The target was a helicase-associated domain-containing protein from a Planctomycetaceae bacterium.

Target sequence: MDNNLRFQWYVVALRQFASREGHCRVPALHVEVLEGMEVKLGSFVSYQRQRRRKLREDLNLAQNRGDLEAVRKLESTMRKFKEREEELEAIAGWAWGPLRPGPSSKAARNREIKQLYGNGTQVKALADRYELSRQRIHQIVGPGALTNA

Starting minibinder: MTAKEYAQEFIRLYKAGDKEGMKEVAKKAAEAAKNDDDFEFEIQHEILVEEGPEAAEMFIDYMMDNQ

Modelled complex:
Amino acid sequence: MDNNLRFQWYVVALRQFASREGHCRVPALHVEVLEGMEVKLGSFVSYQRQRRRKLREDLNLAQNRGDLEAVRKLESTMRKFKEREEELEAIAGWAWGPLRPGPSSKAARNREIKQLYGNGTQVKALADRYELSRQRIHQIVGPGALTNA
Amino acid sequence: MTAKEYAQEFIRLYKAGDKEGMKEVAKKAAEAAKNDDDFEFEIQHEILVEEGPEAAEMFIDYMMDNQ
Repeated sequence: MDNNLRFQWYVVALRQFASREGHCRVPALHVEVLEGMEVKLGSFVSYQRQRRRKLREDLNLAQNRGDLEAVRKLESTMRKFKEREEELEAIAGWAWGPLRPGPSSKAARNREIKQLYGNGTQVKALADRYELSRQRIHQIVGPGALTNA
Repeated sequence: MTAKEYAQEFIRLYKAGDKEGMKEVAKKAAEAAKNDDDFEFEIQHEILVEEGPEAAEMFIDYMMDNQ
């Protein structure tokens, strides 16, 4: 399969994931099923984020030390990937930010919170992890939330 | 060498703490992936599955040094 066609296949899988989940924070080991085929989507997005972060960090360091040859080389490499990065940026909910636990959509976030709570994670830990108040966590995992099952 | 074979060798060197070996494997992988972008991320995926995100991140970092 041509490399550009394979990239587009992953972009389609990412759009499917984002449409379903409301975000692009794909877990690193996630495998998405697209048209009956398994797509290693978590590895794909992780790779795109790592590459961009690494190149930007290296460029900043090279600029700070005045290494003009390294700057030129890094800028050339970054230009090579610019179109692919722009395609990812066009997907609703895409972010280049650091990987951390956070809300996907309110429904997906709340499902994740309920699952962790049911597995023994304490309310305080959930509040800290998701940057929500303990009161808000109680609303998510409380008796009223369980009746919506 | 296949993507799995590169990944296995990188993991072995990672566990041994052999930074120079890791850089050399990443260099050879970068040369092998010159005309096959998928190959890079397939190696990364195998490292992620078998060892974890720290080793996979180091692999990508060393790969990028050879761009």

All structures and binding outcomes here are predictions from modeled interfaces, not measurements.

The predicted affinity of the Asp37Glu + Glu57Arg variant came out ahead of the starting binder's. In a shifted pose, the longer acid at helix position 37 kept the salt bridge to target Arg84, added one to target Arg51, and touched target Tyr47 instead of Asn3. Binder residue 57 moved from target Gln50 to Arg53, despite the like charge, and binder Asp61 paired with that arginine. Neither swap could be credited alone, and both entered the parent, the best design so far.

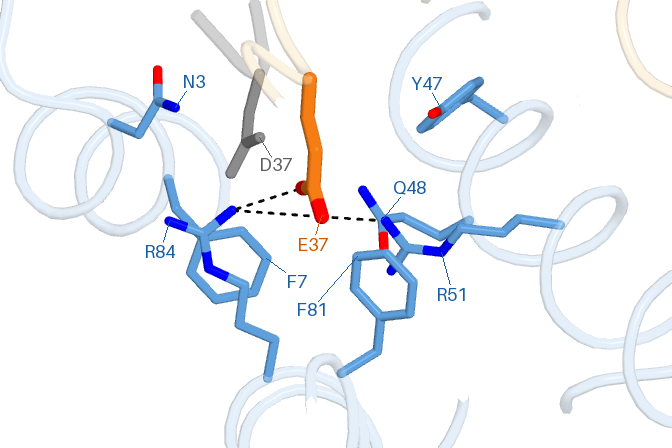
Asp37Glu near target Asn3, Tyr47, Arg51 and Arg84, with the old side chain gray, the new one orange and target residues blue. The close-ups each come from a single predicted structure, whose polar contacts are dashed; the text goes by what most predictions agree on, which may be fewer bonds.

The Gln44Met mutant was expected to bind more avidly than the parent. Glutamine, on the same helix as Glu37, had hydrogen-bonded to target Ser46 and rested against Tyr47. Methionine gave up the bond and lay across target Ser43 and Tyr47, where a flexible nonpolar chain probably fitted better. Binder Glu42 also gained a salt bridge to target Lys40. Met44 was kept.

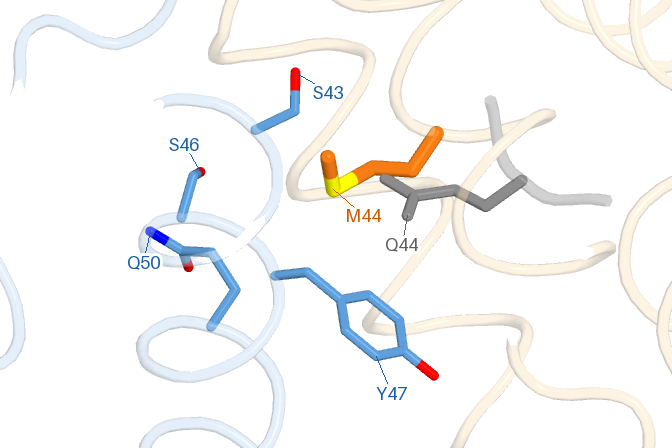
Gln44Met beside target Ser43, Ser46 and Tyr47.

Grafting Glu42Asp onto the parent left its modeled grip about the same. The shorter acid traded target Lys40 for Arg6, apparently an even exchange of salt bridges. The parent stood.

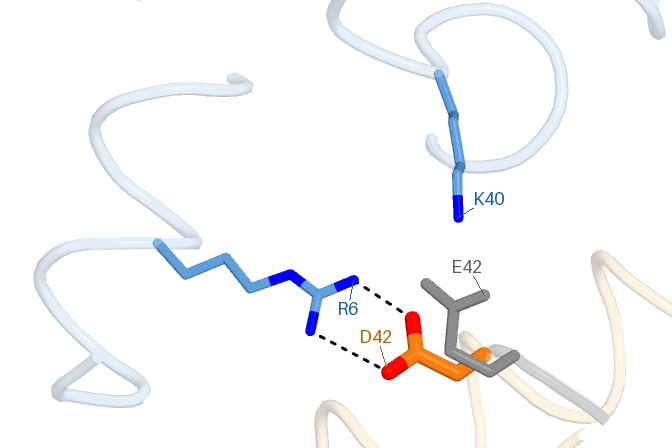
Glu42Asp with target Arg6 and Lys40.

Modeling Glu37Arg suggested poorer binding. Arginine reached target Phe81 and the backbone of Lys80, but forfeited the salt bridges to target Arg51 and Arg84. A positive charge beside Arg84 was the likely liability, and Glu37 stayed.

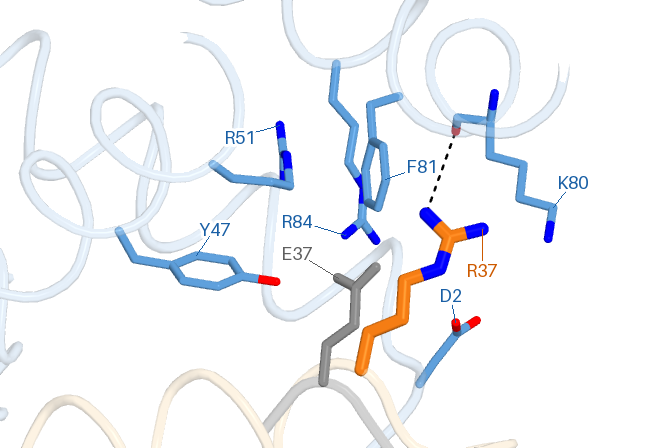
Glu37Arg among target Arg51, Lys80, Phe81 and Arg84.

Glu51Phe amounted to a neutral change in the prediction. Binder Glu51 had no steady partner, whereas phenylalanine met target Glu112, Gln115 and Leu116, and binder Tyr14 engaged target Leu116 and Tyr130. This extra surface brought no evident benefit, and the swap was dropped.

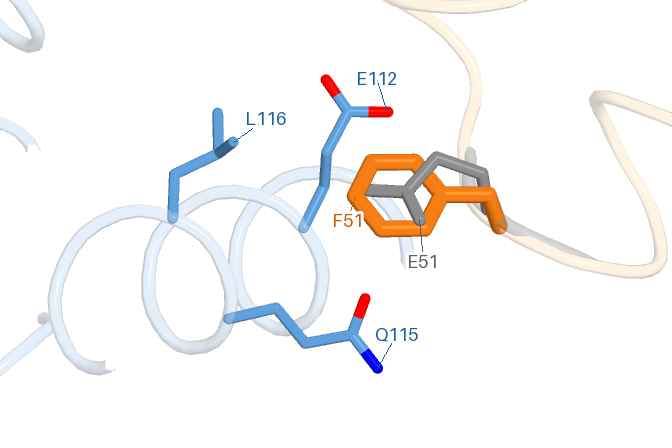
Glu51Phe near target Glu112, Gln115 and Leu116, with the old binder laid onto the new pose.

In predicted binding, Asp36Asn + Phe41Tyr + Glu42Asp made the binder superior to the parent. Loop residue 36, previously without a steady contact, hydrogen-bonded to target Arg6. Tyr41 retained phenylalanine's seat among target Tyr10, Phe44 and Tyr47 and added a hydrogen bond to Gln48, while Asp42 kept the bridge to target Lys40. As the pose shifted, binder Glu37 lost target Arg51 but met Asn3. Since Glu42Asp alone had been neutral, the gain probably needed at least one of the other swaps. All three were carried forward.

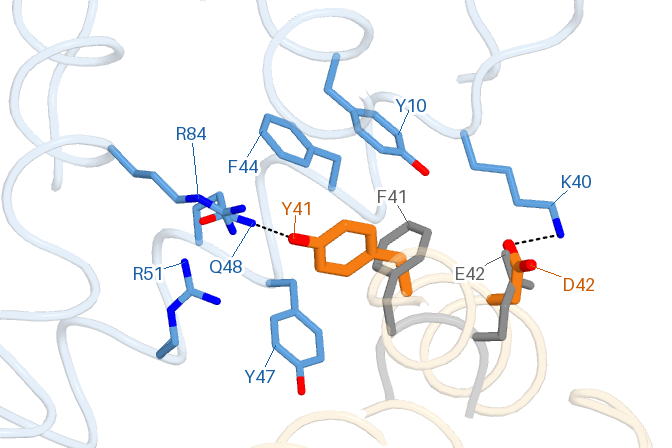
Phe41Tyr and Glu42Asp with target Tyr10, Lys40, Phe44, Tyr47 and Gln48.

The computed affinity of Asn36Gln + Tyr41Asp + Met63Ser fell far behind the parent's. The model could not place this variant reliably, so its contacts were unknown. Binder Asn36 had held target Arg6, and Met63 had only grazed target Tyr47. Replacing Tyr41 with a small charged group amid the target's aromatic rings was the likeliest cause, though it was not tested alone. The parent was retained.

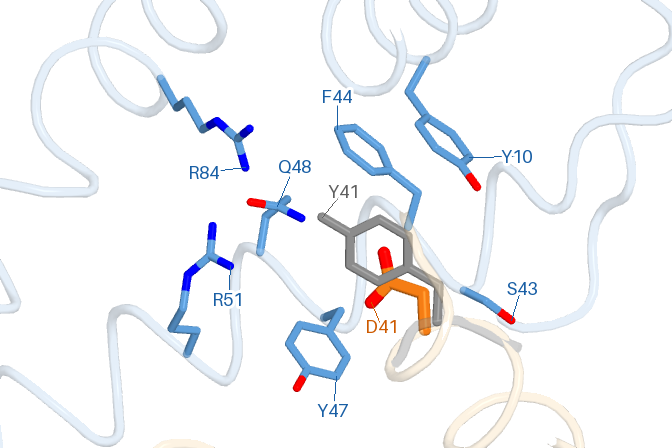
Tyr41Asp near target Tyr10, Phe44 and Tyr47, with the variant laid onto the earlier pose.

The Met44Tyr + Pro53Val mutant was predicted to bind much as the parent did. Tyr44 still covered target Tyr47 and exchanged Ser43 for a hydrogen bond to Ser46. Val53 reached target Glu131 and Leu132, where proline had no lasting contact. The pose moved, costing binder Asn36 and Glu37 their hydrogen bonds to target Arg6 and Asn3, which may have offset the gains. Neither swap was kept.

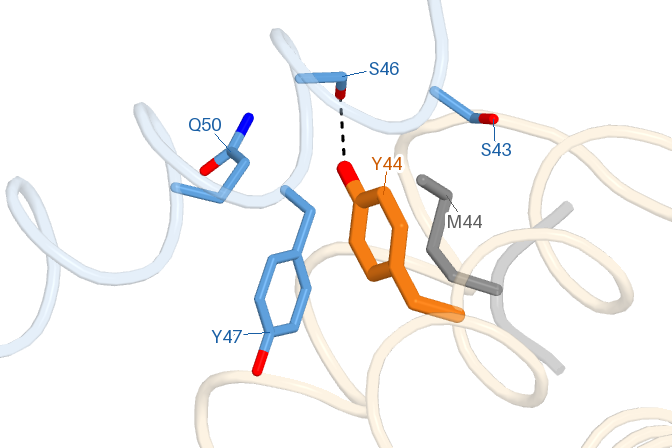
Met44Tyr beside target Ser43, Ser46 and Tyr47.

Introducing Asn35Asp improved the binder's modeled grip. This loop residue only brushed target Asn3 and Arg6 in either form, so direct contacts did not explain the result. Longer-range attraction to the arginine was one possibility. Asp35 joined the parent.

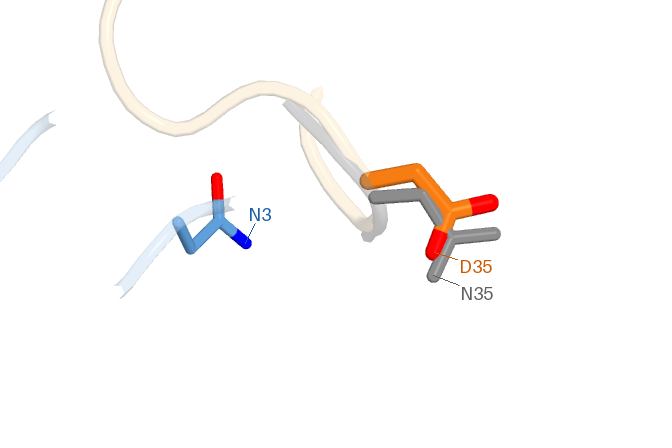
Asn35Asp near target Asn3.

Calculations on Asp42Glu + Met64Gln + Gln67Tyr pointed to poorer binding. Glu42 still paired with target Lys40. Residue 64, on the binder's last helix, left target Tyr47 and Arg51 and hydrogen-bonded to Asp58 and the Leu55 backbone. The terminal Tyr67 lost glutamine's bond to target Lys80 but reached Tyr47, Arg51 and Phe81. The new polar contacts perhaps failed to repay the loss of methionine's packing, although no swap was isolated. All were discarded.

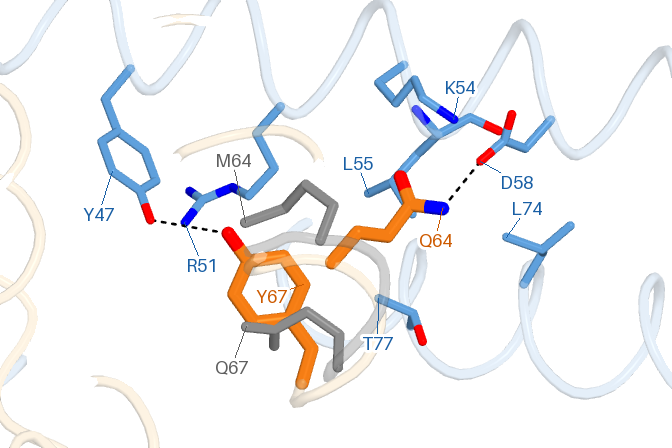
Met64Gln and Gln67Tyr with target Tyr47, Arg51, Lys54, Leu55, Asp58 and Thr77.

Asp38Pro was a predicted setback. Aspartate, early in the binder's main contact helix, had formed a salt bridge with target Arg6 and a hydrogen bond with Tyr10. Proline touched both but could make neither bond, and binder Asn36 also lost its bond to Arg6. These polar links seemed to matter more than mere contact, and Asp38 remained.

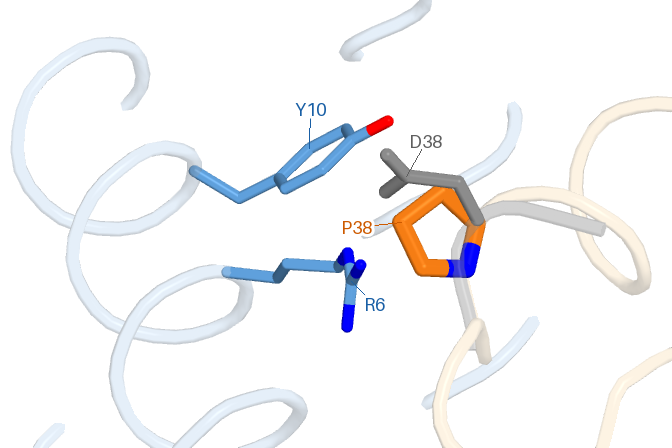
Asp38Pro against target Arg6 and Tyr10.

Glu40Arg was expected to make the binder inferior to the parent. Arginine stayed against target Tyr47 but lacked glutamate's hydrogen bond to it, and brought positive charge close to target Arg51. Both changes plausibly hurt, and the swap was set aside.

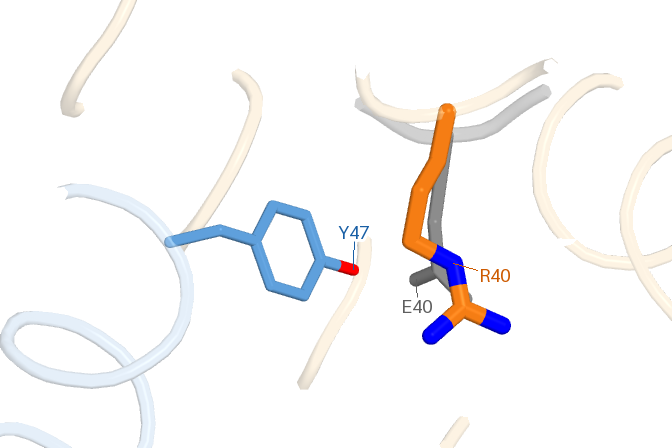
Glu40Arg beside target Tyr47.

The modeled affinity of the Glu37Tyr variant came out far behind the parent's. Tyrosine hydrogen-bonded to target Lys80 and leaned on Phe81, abandoning Asn3 and the Arg84 salt bridge. Binder Lys34 and Asn36 also let go of target Asn3 and Arg6. As with arginine here, reaching Phe81 seemed a poor substitute for an acid, so Glu37 stayed.

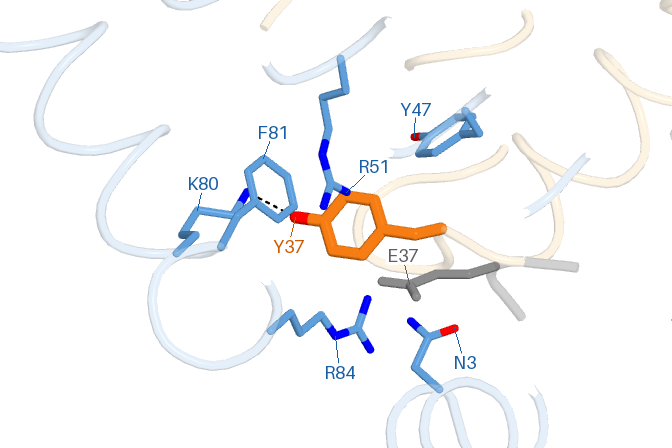
Glu37Tyr among target Asn3, Lys80, Phe81 and Arg84.

The Glu37Asn + Asp42Gln + Asp61Gln mutant was predicted to bind far less avidly than the parent. No trustworthy arrangement of the complex emerged. The replaced acids had paired with target Arg84, Lys40 and Arg53, respectively, and neutral amides could not form such salt bridges. That suggested a collective need for negative charge, and the acids were retained.

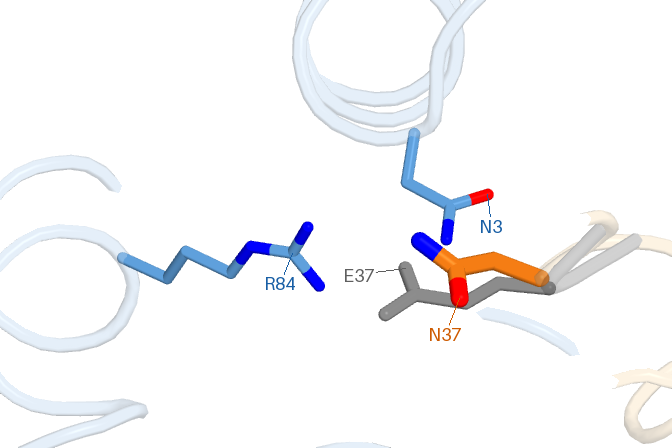
Glu37Asn near target Asn3 and Arg84, with the variant laid onto the earlier pose.

Grafting Ile60Leu onto the parent loosened its predicted grip. Both isomers lay against target Tyr47 and Gln50 from the binder's last helix, but with leucine, binder Asp61 exchanged its salt bridge to target Arg53 for a hydrogen bond to Gln50. Branching next to the backbone may have suited this spot better, though the contacts did not settle it. Ile60 stayed.

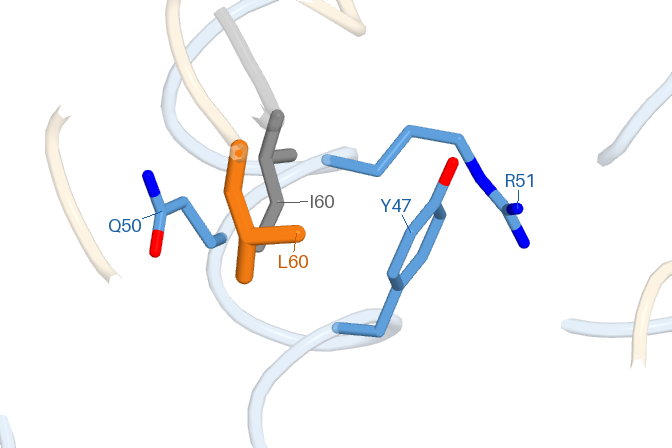
Ile60Leu against target Tyr47 and Gln50.

Modeling Gln67Ile suggested essentially unchanged binding. The binder's terminal residue still touched target Thr77 and traded a hydrogen bond to Lys80 for nonpolar contact with Phe81. Either chemistry seemed acceptable there, and the parent stood.

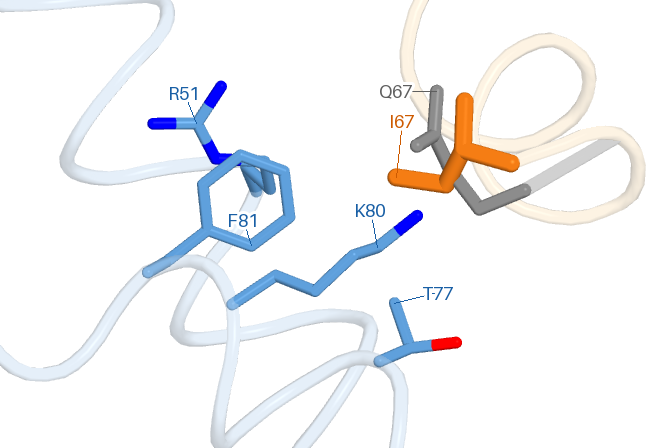
Gln67Ile near target Thr77, Lys80 and Phe81.

Glu40Asp proved a setback in the model. Aspartate preserved the contact and hydrogen bond with target Tyr47, but binder Lys34 and Glu37 lost their backbone hydrogen bonds to target Asn3, while Asp35 gained one and Glu37 recovered target Arg51. The shorter chain may have held Tyr47 only at some cost to the surrounding fit. It was not adopted.

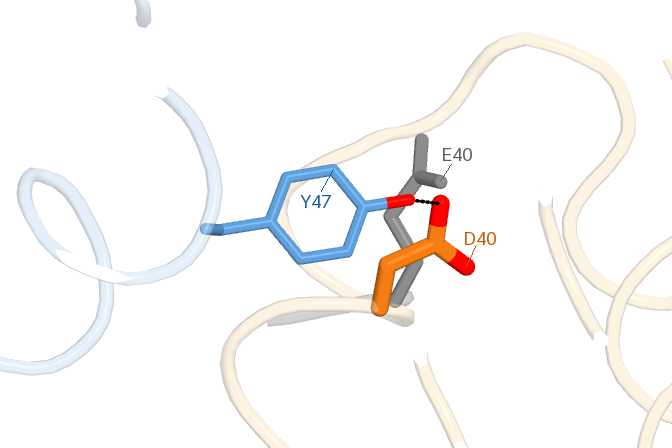
Glu40Asp beside target Tyr47.

For predicted binding, Glu40Gln + Ile60Thr made the binder superior to the parent. Gln40 matched glutamate's length and kept its hydrogen bond to target Tyr47, implying that the charge was dispensable. Thr60, branched like isoleucine, still met target Tyr47 and Gln50. Binder Arg57 and Asp61 gained hydrogen bonds to target Gln50, but these had also appeared with Leu60 and so could not by themselves explain the gain. Both swaps were kept, their separate contributions unresolved.

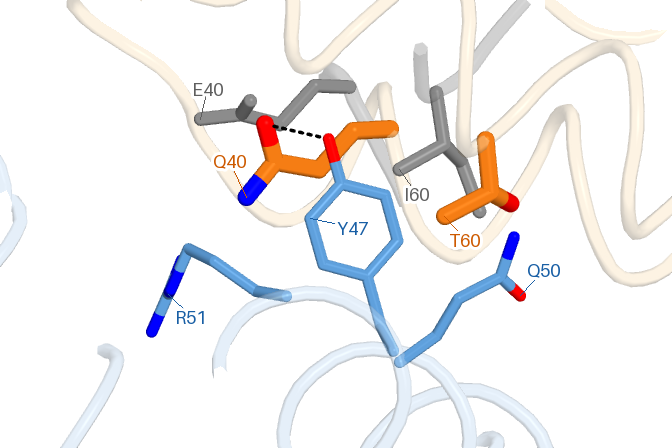
Ile60Thr and Glu40Gln with target Tyr47, Gln50 and Arg51.

The computed affinity of Glu37Asp + Asp38Glu + Met64Ala came out about even with the parent's. Asp37 kept the bridge to target Arg84 and added a hydrogen bond to Asn3. Glu38 held target Tyr10 but lost Arg6, and Ala64 retained only target Lys54 from methionine's broad footprint. Gains and losses may have canceled, and the parent was unchanged.

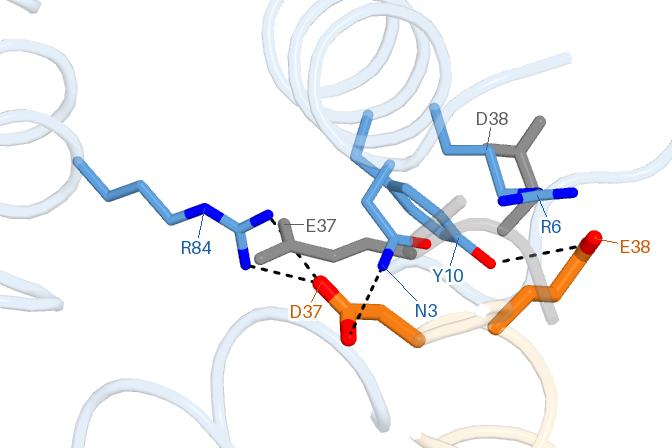
Glu37Asp and Asp38Glu with target Asn3, Arg6, Tyr10 and Arg84.

The best design was therefore the Glu40Gln + Ile60Thr variant, which also carried Asn35Asp + Asp36Asn + Asp37Glu + Phe41Tyr + Glu42Asp + Gln44Met + Glu57Arg. It was predicted to bind far better than the starting binder, with a confidently modeled interface.

Final sequence: MTAKEYAQEFIRLYKAGDKEGMKEVAKKAAEAAKDNEDFQYDIMHEILVEEGPEAARMFTDYMMDNQ

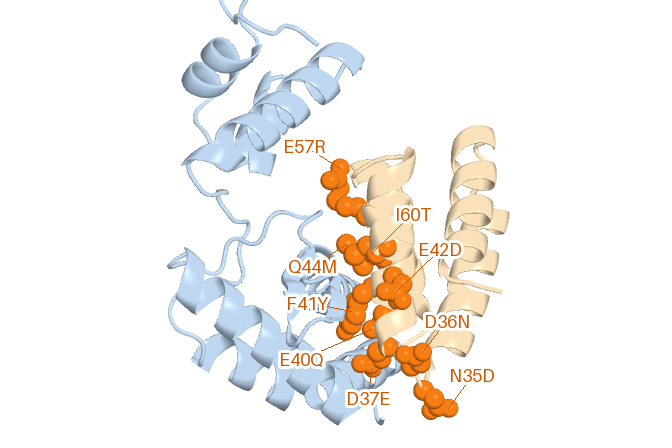
The final complex, with the target pale blue, the binder pale orange and side chains differing from the start as orange spheres.

The predictions favored a binder that surrounded target Tyr47 with close packing and met the nearby basic residues with acids. The central contacts came from an aromatic residue at binder position 41, among target Tyr10, Phe44 and Tyr47, and from methionine at 44. Position 40 suited a hydrogen-bonding chain of glutamine's length, and 60 a side chain branched next to the backbone. Binder Met64 extended this surface, though alanine was tolerated alongside other swaps.

Around that center, the models favored acids at binder positions 37, 38 and 42, facing target Arg84, Arg6 and Lys40, with Asp35 and Asn36 in the preceding loop. They disfavored arginine at 37 or 40, tyrosine at 37, proline at 38, aspartate at 40 and leucine at 60, as well as combinations that removed the ring at 41 or neutralized several acids. Added nonpolar contact at binder positions 51 and 67 brought no predicted gain.